Tuning a helical minibinder against an Enterococcus faecium DUF7006 protein

A surface that mixes oily and charged side chains poses a double problem: a binder must shield the nonpolar groups from water without stranding the charges or pressing like against like. The target here, a DUF7006 family protein from Enterococcus faecium (possibly a single domain of it), presents such a surface, built mostly from helices.

Target sequence: METNNFKTQYIDRFVVLKEQILQEQDFEIYNYVLELQKELINAIEKISKDTFWHVFPKILAVDSKISLLEKLFPLRKEFQLRGIHLINLIEKDYRTFNKENFGYNLTERCVSSIIFFVD

Starting binder sequence: MSKFEVLFELSRRRVDVIVDLLRNGENSEEFDRKIDKIAKAMKYVFENDPSDDELERILEEVLQ

A model of the two together, with the target as the first chain:
Amino acid sequence: METNNFKTQYIDRFVVLKEQILQEQDFEIYNYVLELQKELINAIEKISKDTFWHVFPKILAVDSKISLLEKLFPLRKEFQLRGIHLINLIEKDYRTFNKENFGYNLTERCVSSIIFFVD
Amino acid sequence: MSKFEVLFELSRRRVDVIVDLLRNGENSEEFDRKIDKIAKAMKYVFENDPSDDELERILEEVLQ
Repeated sequence: METNNFKTQYIDRFVVLKEQILQEQDFEIYNYVLELQKELINAIEKISKDTFWHVFPKILAVDSKISLLEKLFPLRKEFQLRGIHLINLIEKDYRTFNKENFGYNLTERCVSSIIFFVD
Repeated sequence: MSKFEVLFELSRRRVDVIVDLLRNGENSEEFDRKIDKIAKAMKYVFENDPSDDELERILEEVLQ
């Protein structure tokens, strides 16, 4: 998969997500999205034949965080996941989650979580 | 479907399972089994570089 293909896939997703968040004036989450976009672009730009396996886990992690944000941001008020609370939920997905937040441990069983800690 | 596209699909399926738990209050044992199945599939794909036929079977098992 080529570098431009990754960038093309995410351009529209980031535009839509940023517009939704800014319309609601949720500046904490807006800044979080800007950091995710920066992390994604930096990782994609480092892709080469020699570095792919070092950077792919980072790309997969950001994709997962964007995907979770895309699905949860429209529902955030219903679940009381506004601002830092939504960010904390997304970031805990790559660490051991305690049962207090989800009722169950969303463990580091996901390969992406393990890969990111090793990188 | 390439190894990398399979990993993205598995990761996105995991996100769907998390969202379903939050929305529906899914049974915790069922949630844990679904997440573990996806995590094991992702680990296998990452560590073993499966054939295209294996990748298709892995996706079918997880998505269905």

The binder has 64 residues and meets the target with two helices. Each variant changes the parent, meaning the best design so far. All structures and outcomes come from computation, and none has been measured in an experiment.

Variant 1. The change p.Ser11Asn replaces a small residue in the binder's first helix that rests against target Leu60. The variant comes out behind in the prediction. Asn11 reaches both Leu60 and Ser64, but the binder shifts, suggesting that a larger polar group fits poorly here.

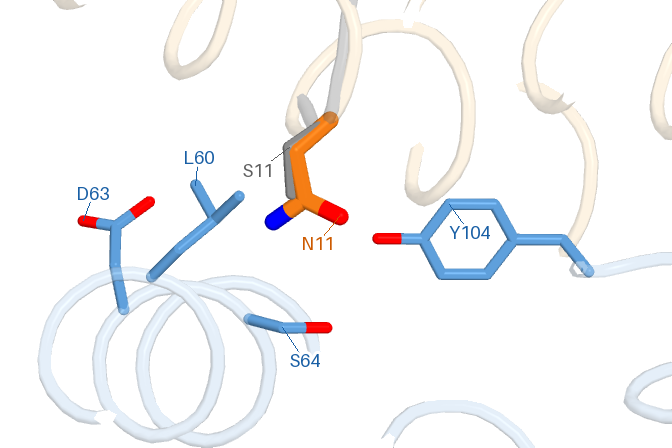
Close-up of p.Ser11Asn near target Leu60, Asp63 and Ser64, with the old side chain gray, the new one orange and target residues blue. Only one of the repeated predictions is pictured each time, with dashes for its possible hydrogen bonds; a bond that most other predictions lack is treated as absent in the text.

Variant 2. Binder Phe4, early in the first helix, lies against the target's aromatic Phe52, Trp53 and Phe56. With p.Phe4Leu, the prediction is about level with the parent. Leu4 trades Trp53 for Phe6 as the pose adjusts, and binder Leu7 picks up Trp53. An aromatic ring seems dispensable at this position.

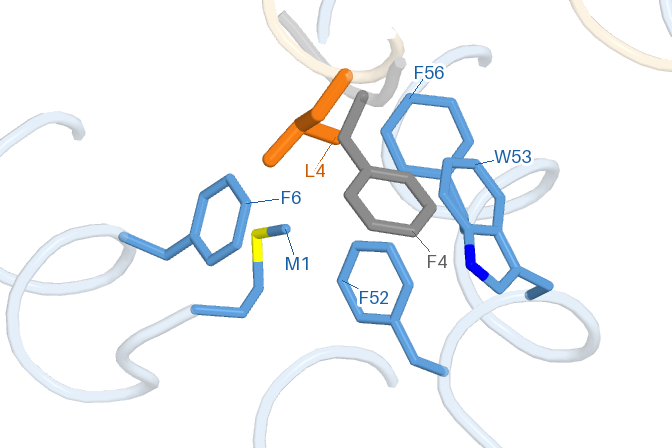
The p.Phe4Leu change among target Phe6, Phe52, Trp53 and Phe56.

Variant 3. In the second helix, p.Phe46Met removes a ring that touches target Trp53. The calculation has no real preference. The binder moves and Met46 meets target Phe102, so one nonpolar contact may substitute for another.

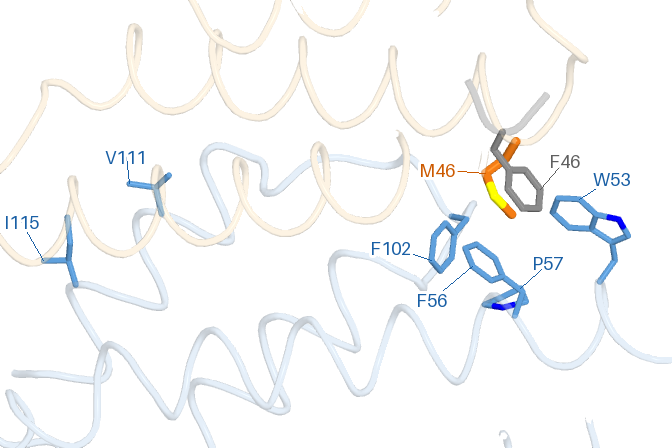
The p.Phe46Met change with target Trp53, Phe56, Pro57 and Phe102.

Variant 4. The change p.Phe4Tyr adds a hydroxyl to the binder ring facing target Phe52, Trp53 and Phe56. It is expected neither to help nor to hurt. Tyr4 keeps the same partners, apparently with room for the hydroxyl. Elsewhere, binder Phe46 gains target Leu60, while binder Arg14 loses its hydrogen bond to Ser64.

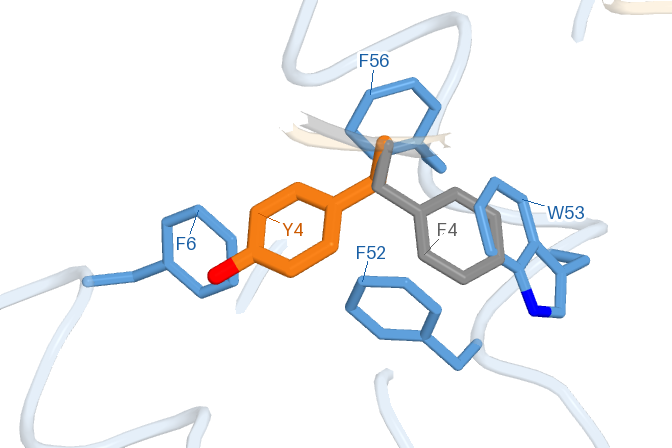
The p.Phe4Tyr change by target Phe52, Trp53 and Phe56, with the old binder laid onto the new pose.

Variant 5. Binder Asp16, in the first helix, forms a salt bridge with target Lys71, and p.Asp16Lys reverses its charge. The calculation strongly disfavors this variant. It yields no reliable binding arrangement, so new contacts cannot be assigned, but replacing attraction with repulsion is a plausible cause.

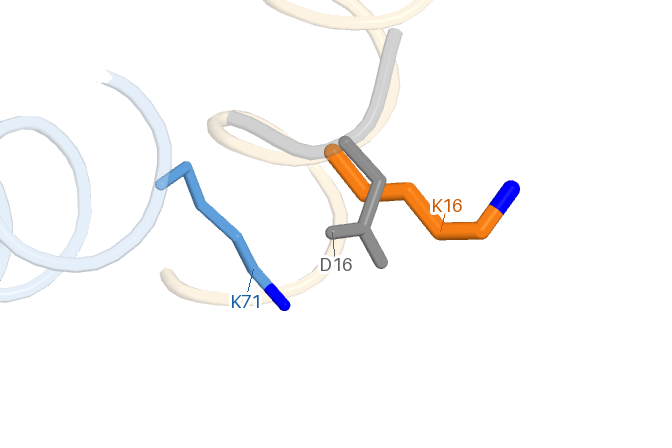
The p.Asp16Lys change and target Lys71.

Variant 6. With p.Asp16Gln, the same partner of target Lys71 becomes a neutral amide. This is expected to reduce affinity. Gln16 hydrogen-bonds to Lys71, while the pose shifts and binder Arg23 leaves target Phe79. Negative, neutral and positive side chains rank in that order, which suggests that the charge itself matters.

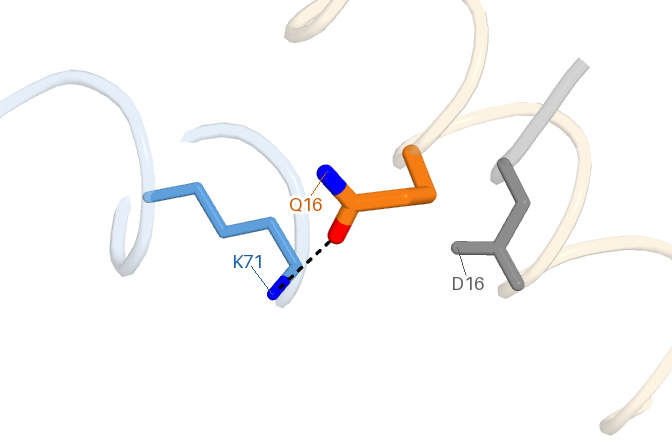
The p.Asp16Gln change beside target Lys71.

Variant 7. The change p.Phe8Glu puts a carboxylate in the first helix, in place of a ring nestled among target Phe6, Phe56, Leu60 and Asp63. It comes out far behind in the prediction. The binder shifts, and Glu8 only grazes Phe6, Gln9, Tyr10, Phe56 and Leu60. An acid is probably costly to bury in these mostly oily surroundings, especially near Asp63.

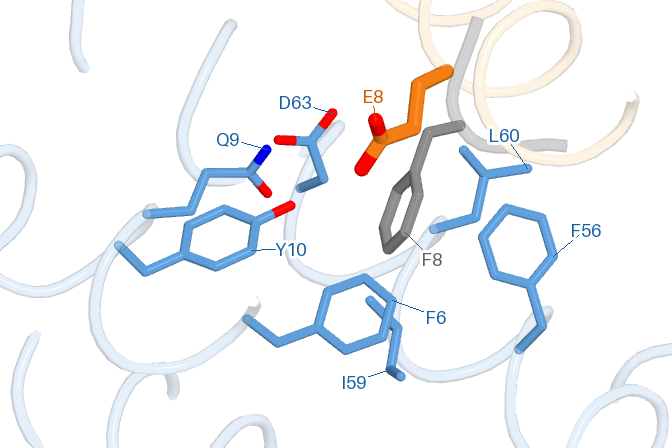
The p.Phe8Glu change amid target Phe6, Tyr10, Phe56, Leu60 and Asp63.

Variant 8. Next, p.Phe8Asn offers a short, uncharged side chain to the same target residues, Phe6, Phe56, Leu60 and Asp63. It is expected to hurt greatly. Asn8 retains only Phe56, and in the altered pose binder Phe46 loses target Trp53. Avoiding charge is not enough, as this spot seems to need nonpolar bulk.

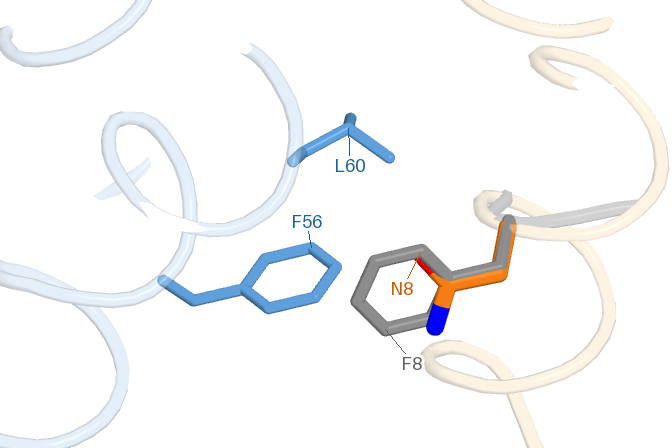
The p.Phe8Asn change near target Phe56 and Leu60, with the old binder superposed on the new pose.

Variant 9. Late in the first helix, binder Arg23 lies along target Leu75 and Phe79. The change p.Arg23Lys leaves the prediction essentially unmoved. Lys23 keeps both neighbors despite a shift in pose, probably because either residue offers a long hydrocarbon stem.

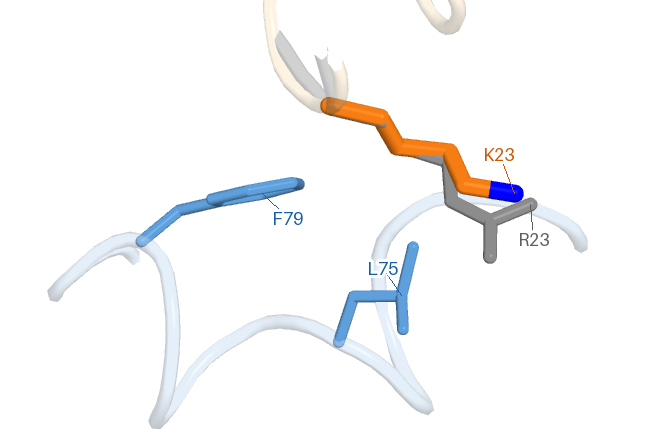
The p.Arg23Lys change by target Leu75 and Phe79, with the old binder overlaid on the new pose.

Variant 10. The change p.Leu22Trp enlarges a first-helix residue that touches target Leu72, Phe79 and Phe102. The variant is disfavored by the calculation. Trp22 keeps Leu72 and reaches Leu89, but the binder moves and this position loses both phenylalanines. The fused rings may be too bulky to seat well.

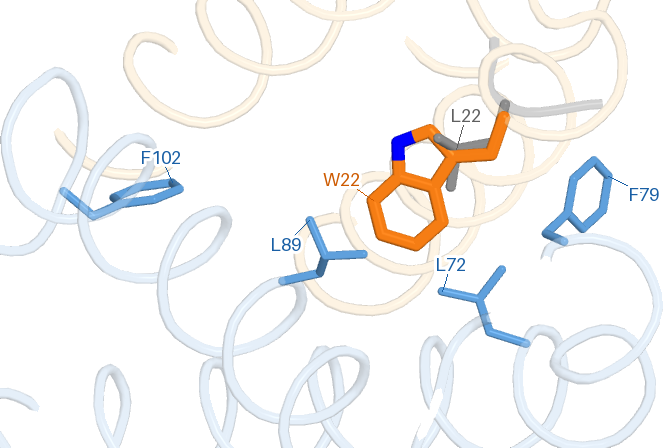
The p.Leu22Trp change with target Leu72, Phe79, Leu89 and Phe102.

Variant 11. Near the binder's N terminus, Lys3 leans on target Trp53, and p.Lys3Arg preserves its positive charge. The variant comes out ahead in the prediction and becomes the parent. Arg3 still meets Trp53, and its flat guanidinium group may suit the indole ring better than an amine does. The pose also adjusts: binder Leu7 gains Trp53, while binder Phe4 exchanges it for Phe6.

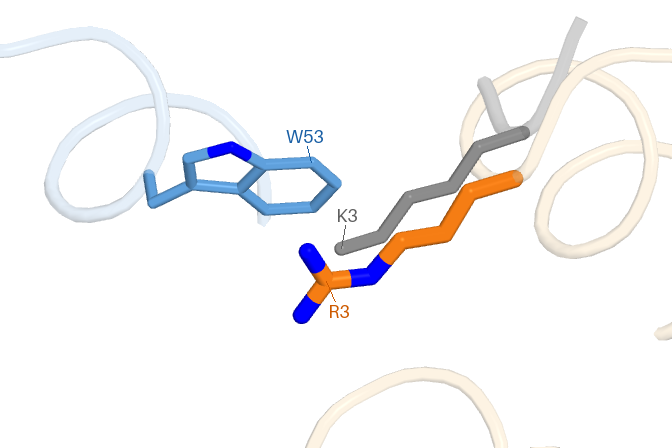
The p.Lys3Arg change against target Trp53.

Variant 12. In this parent, binder Phe4 touches target Phe6, Phe52 and Phe56. The change p.Phe4Pro is expected to enhance affinity and is carried forward alongside Arg3. Pro4 sits against Phe52, Trp53 and Phe56. Elsewhere, binder Lys43 gains target Asn101, and binder Arg14 loses its hydrogen bond to Ser64. Proline is often accommodated in a helix's first turn, and its compact, rigid ring may fit these aromatics more snugly than Phe, Leu or Tyr.

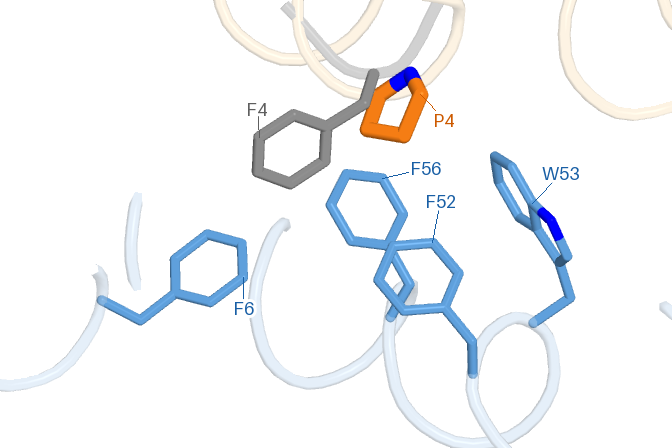
The p.Phe4Pro change among target Phe6, Phe52, Trp53 and Phe56.

Variant 13. The change p.Val19Ala trims a first-helix side chain that contacts target Lys71 and Leu72. It is expected to hurt. Ala19 reaches only Lys71, and binder Leu22 loses target Phe79. Valine's branches probably fill space that supports the neighboring packing.

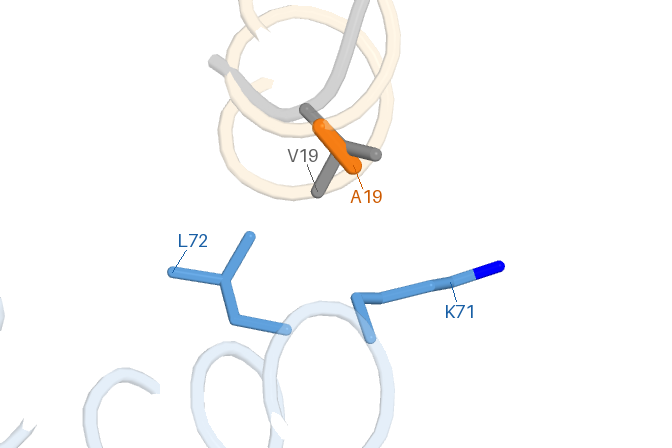
The p.Val19Ala change next to target Lys71 and Leu72.

Variant 14. With p.Phe8Met, a flexible thioether replaces the binder ring among target Phe6, Phe56, Leu60 and Asp63. The calculation rates it on a par with the parent, so Phe8 stays. Met8 keeps all but Phe6, while binder Val15 gains target Ser64 and binder Lys43 gains Phe102. Set beside Glu and Asn, this suggests that nonpolar volume matters more than aromaticity.

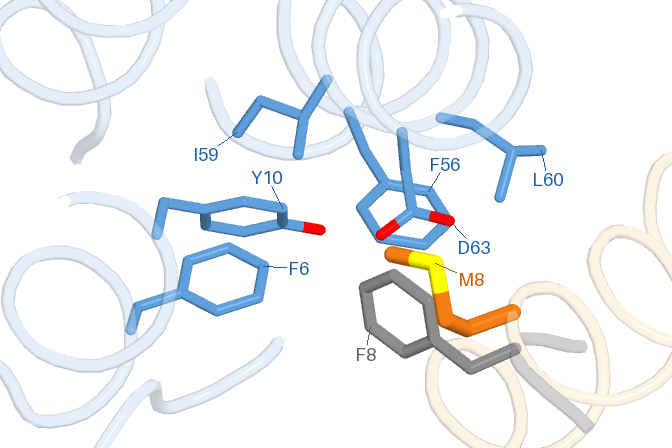
The p.Phe8Met change amid target Phe6, Phe56, Leu60 and Asp63.

Variant 15. Binder Ile18, in the first helix, rests on target Leu68, and p.Ile18Lys introduces a charge there. Predicted affinity is about unchanged. Lys18 leaves Leu68 and forms a salt bridge with target Asp93, which may offset the lost hydrophobic contact.

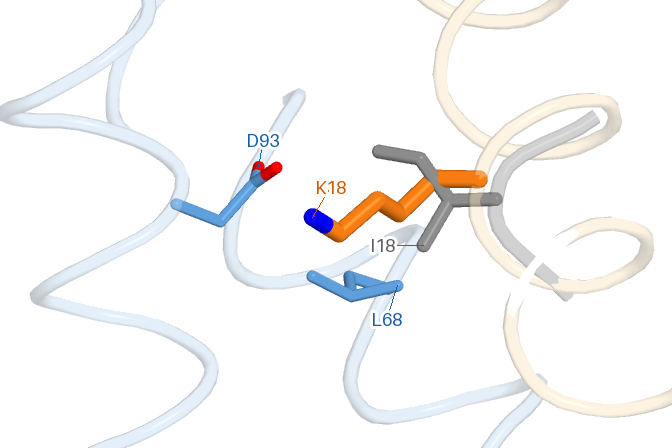
The p.Ile18Lys change with target Leu68 and Asp93.

Variant 16. The change p.Glu9Arg reverses the charge of a first-helix residue with no consistent target partner. The variant draws level in the prediction. Arg9 finds no lasting partner either, so charge probably matters little at this position.

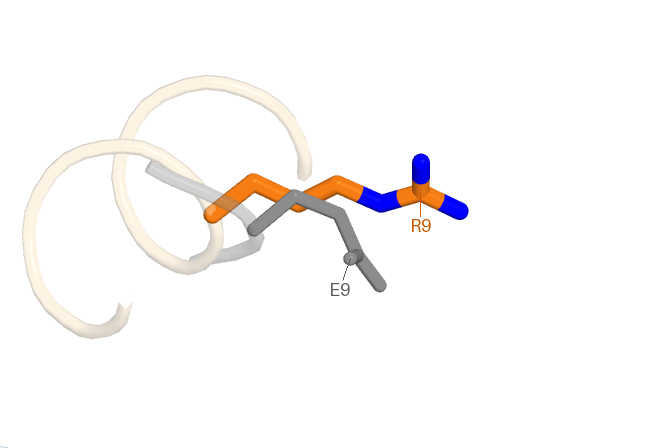
The p.Glu9Arg change, with no target residue near enough to be drawn.

Variant 17. The change p.Arg3Tyr places an aromatic ring at the binder position touching target Trp53. It is heavily disfavored by the calculation. Tyr3 instead meets target Cys110 and Ile114, and binder Pro4 abandons Phe52, Trp53 and Phe56 for Ser113, Ile114 and Phe117. The contacts do not explain the move, but they suggest that a long, positive side chain helps keep this end in place.

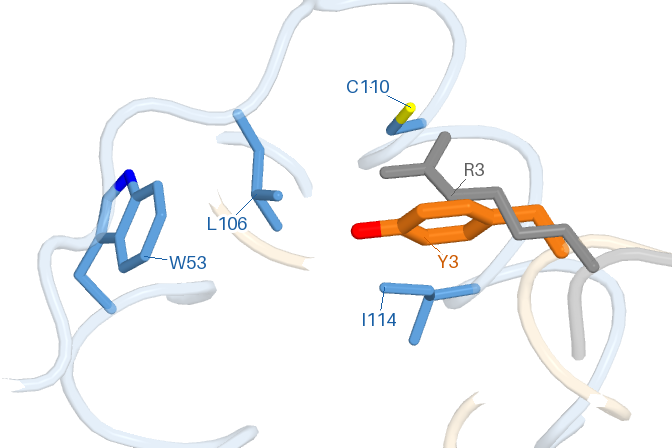
The p.Arg3Tyr change with target Trp53, Leu106, Cys110 and Ile114.

Variant 18. Binder Leu22 now contacts target Leu72 and Phe79, and p.Leu22Phe gives it a benzene ring. The calculation finds little difference. Phe22 keeps both partners and adds Leu81 and Leu89, while binder Arg23 switches from target Phe79 to Leu75. Phenylalanine seems to fit better than tryptophan did, though its extra contacts bring no predicted gain.

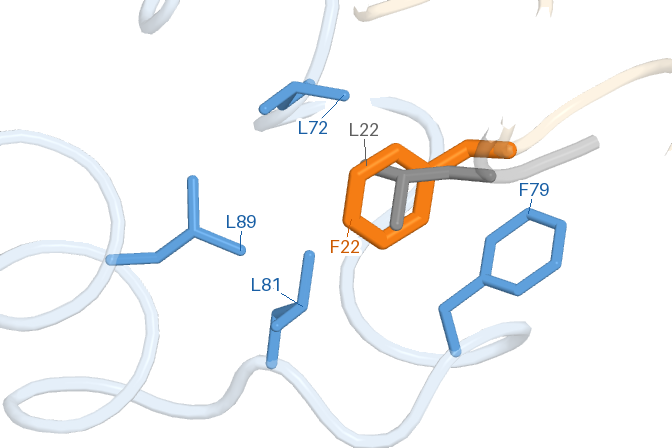
The p.Leu22Phe change among target Leu72, Phe79, Leu81 and Leu89.

Variant 19. In the second helix, p.Lys43Leu replaces a charged residue that touches target Asn101. The variant comes out even with the parent in the prediction. Leu43 merely brushes Asn101 and Cys110. The Asn101 contact also disappears in variants 15, 16 and 18 without clear cost, so it is probably peripheral.

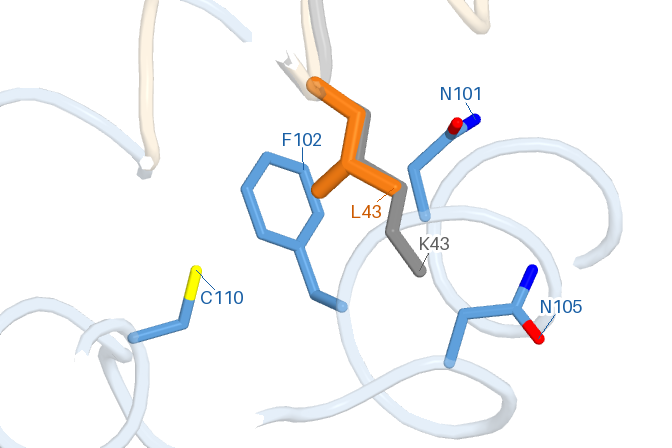
The p.Lys43Leu change near target Asn101, Phe102 and Cys110.

The best design overall is variant 12, p.Lys3Arg/p.Phe4Pro, which comes out far ahead of the start in the prediction and has a confidently modelled interface.

Final binder sequence: MSRPEVLFELSRRRVDVIVDLLRNGENSEEFDRKIDKIAKAMKYVFENDPSDDELERILEEVLQ

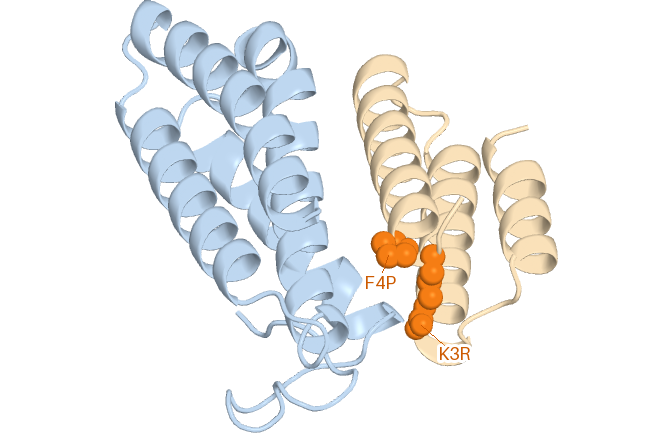
The whole final complex, with the target pale blue, the binder pale orange and the side chains that differ from the start as orange spheres.

The predictions favor a binder whose first helix carries nonpolar side chains along the target and pairs with the charges beside them. At the N-terminal end, they favor Arg3 against target Trp53 and a compact Pro4 on Phe52, Trp53 and Phe56, with binder Leu7 alongside. Position 8 needs a sizable nonpolar residue, Phe or Met, over target Phe56 and Leu60. Further along, the calculation prefers a small Ser11, an acidic Asp16 opposite target Lys71, Val19 against Leu72, and Leu or Phe at position 22.

Other modelled contacts were not tested directly, including the salt bridges from binder Arg12 to target Asp63 and from binder Arg14 to target Asp93. The second helix, though unchanged in sequence, ends up with Ala39, Met42 and Phe46 covering a target patch that includes Leu60, Phe97 and Phe102. Binder positions 9, 18, 23, 43 and 46 tolerate the substitutions tried.

The predictions argue most strongly against tyrosine at binder position 3, polar or acidic residues at 8, and a positive charge at 16. They also disfavor asparagine at 11, a neutral amide at 16, alanine at 19 and tryptophan at 22.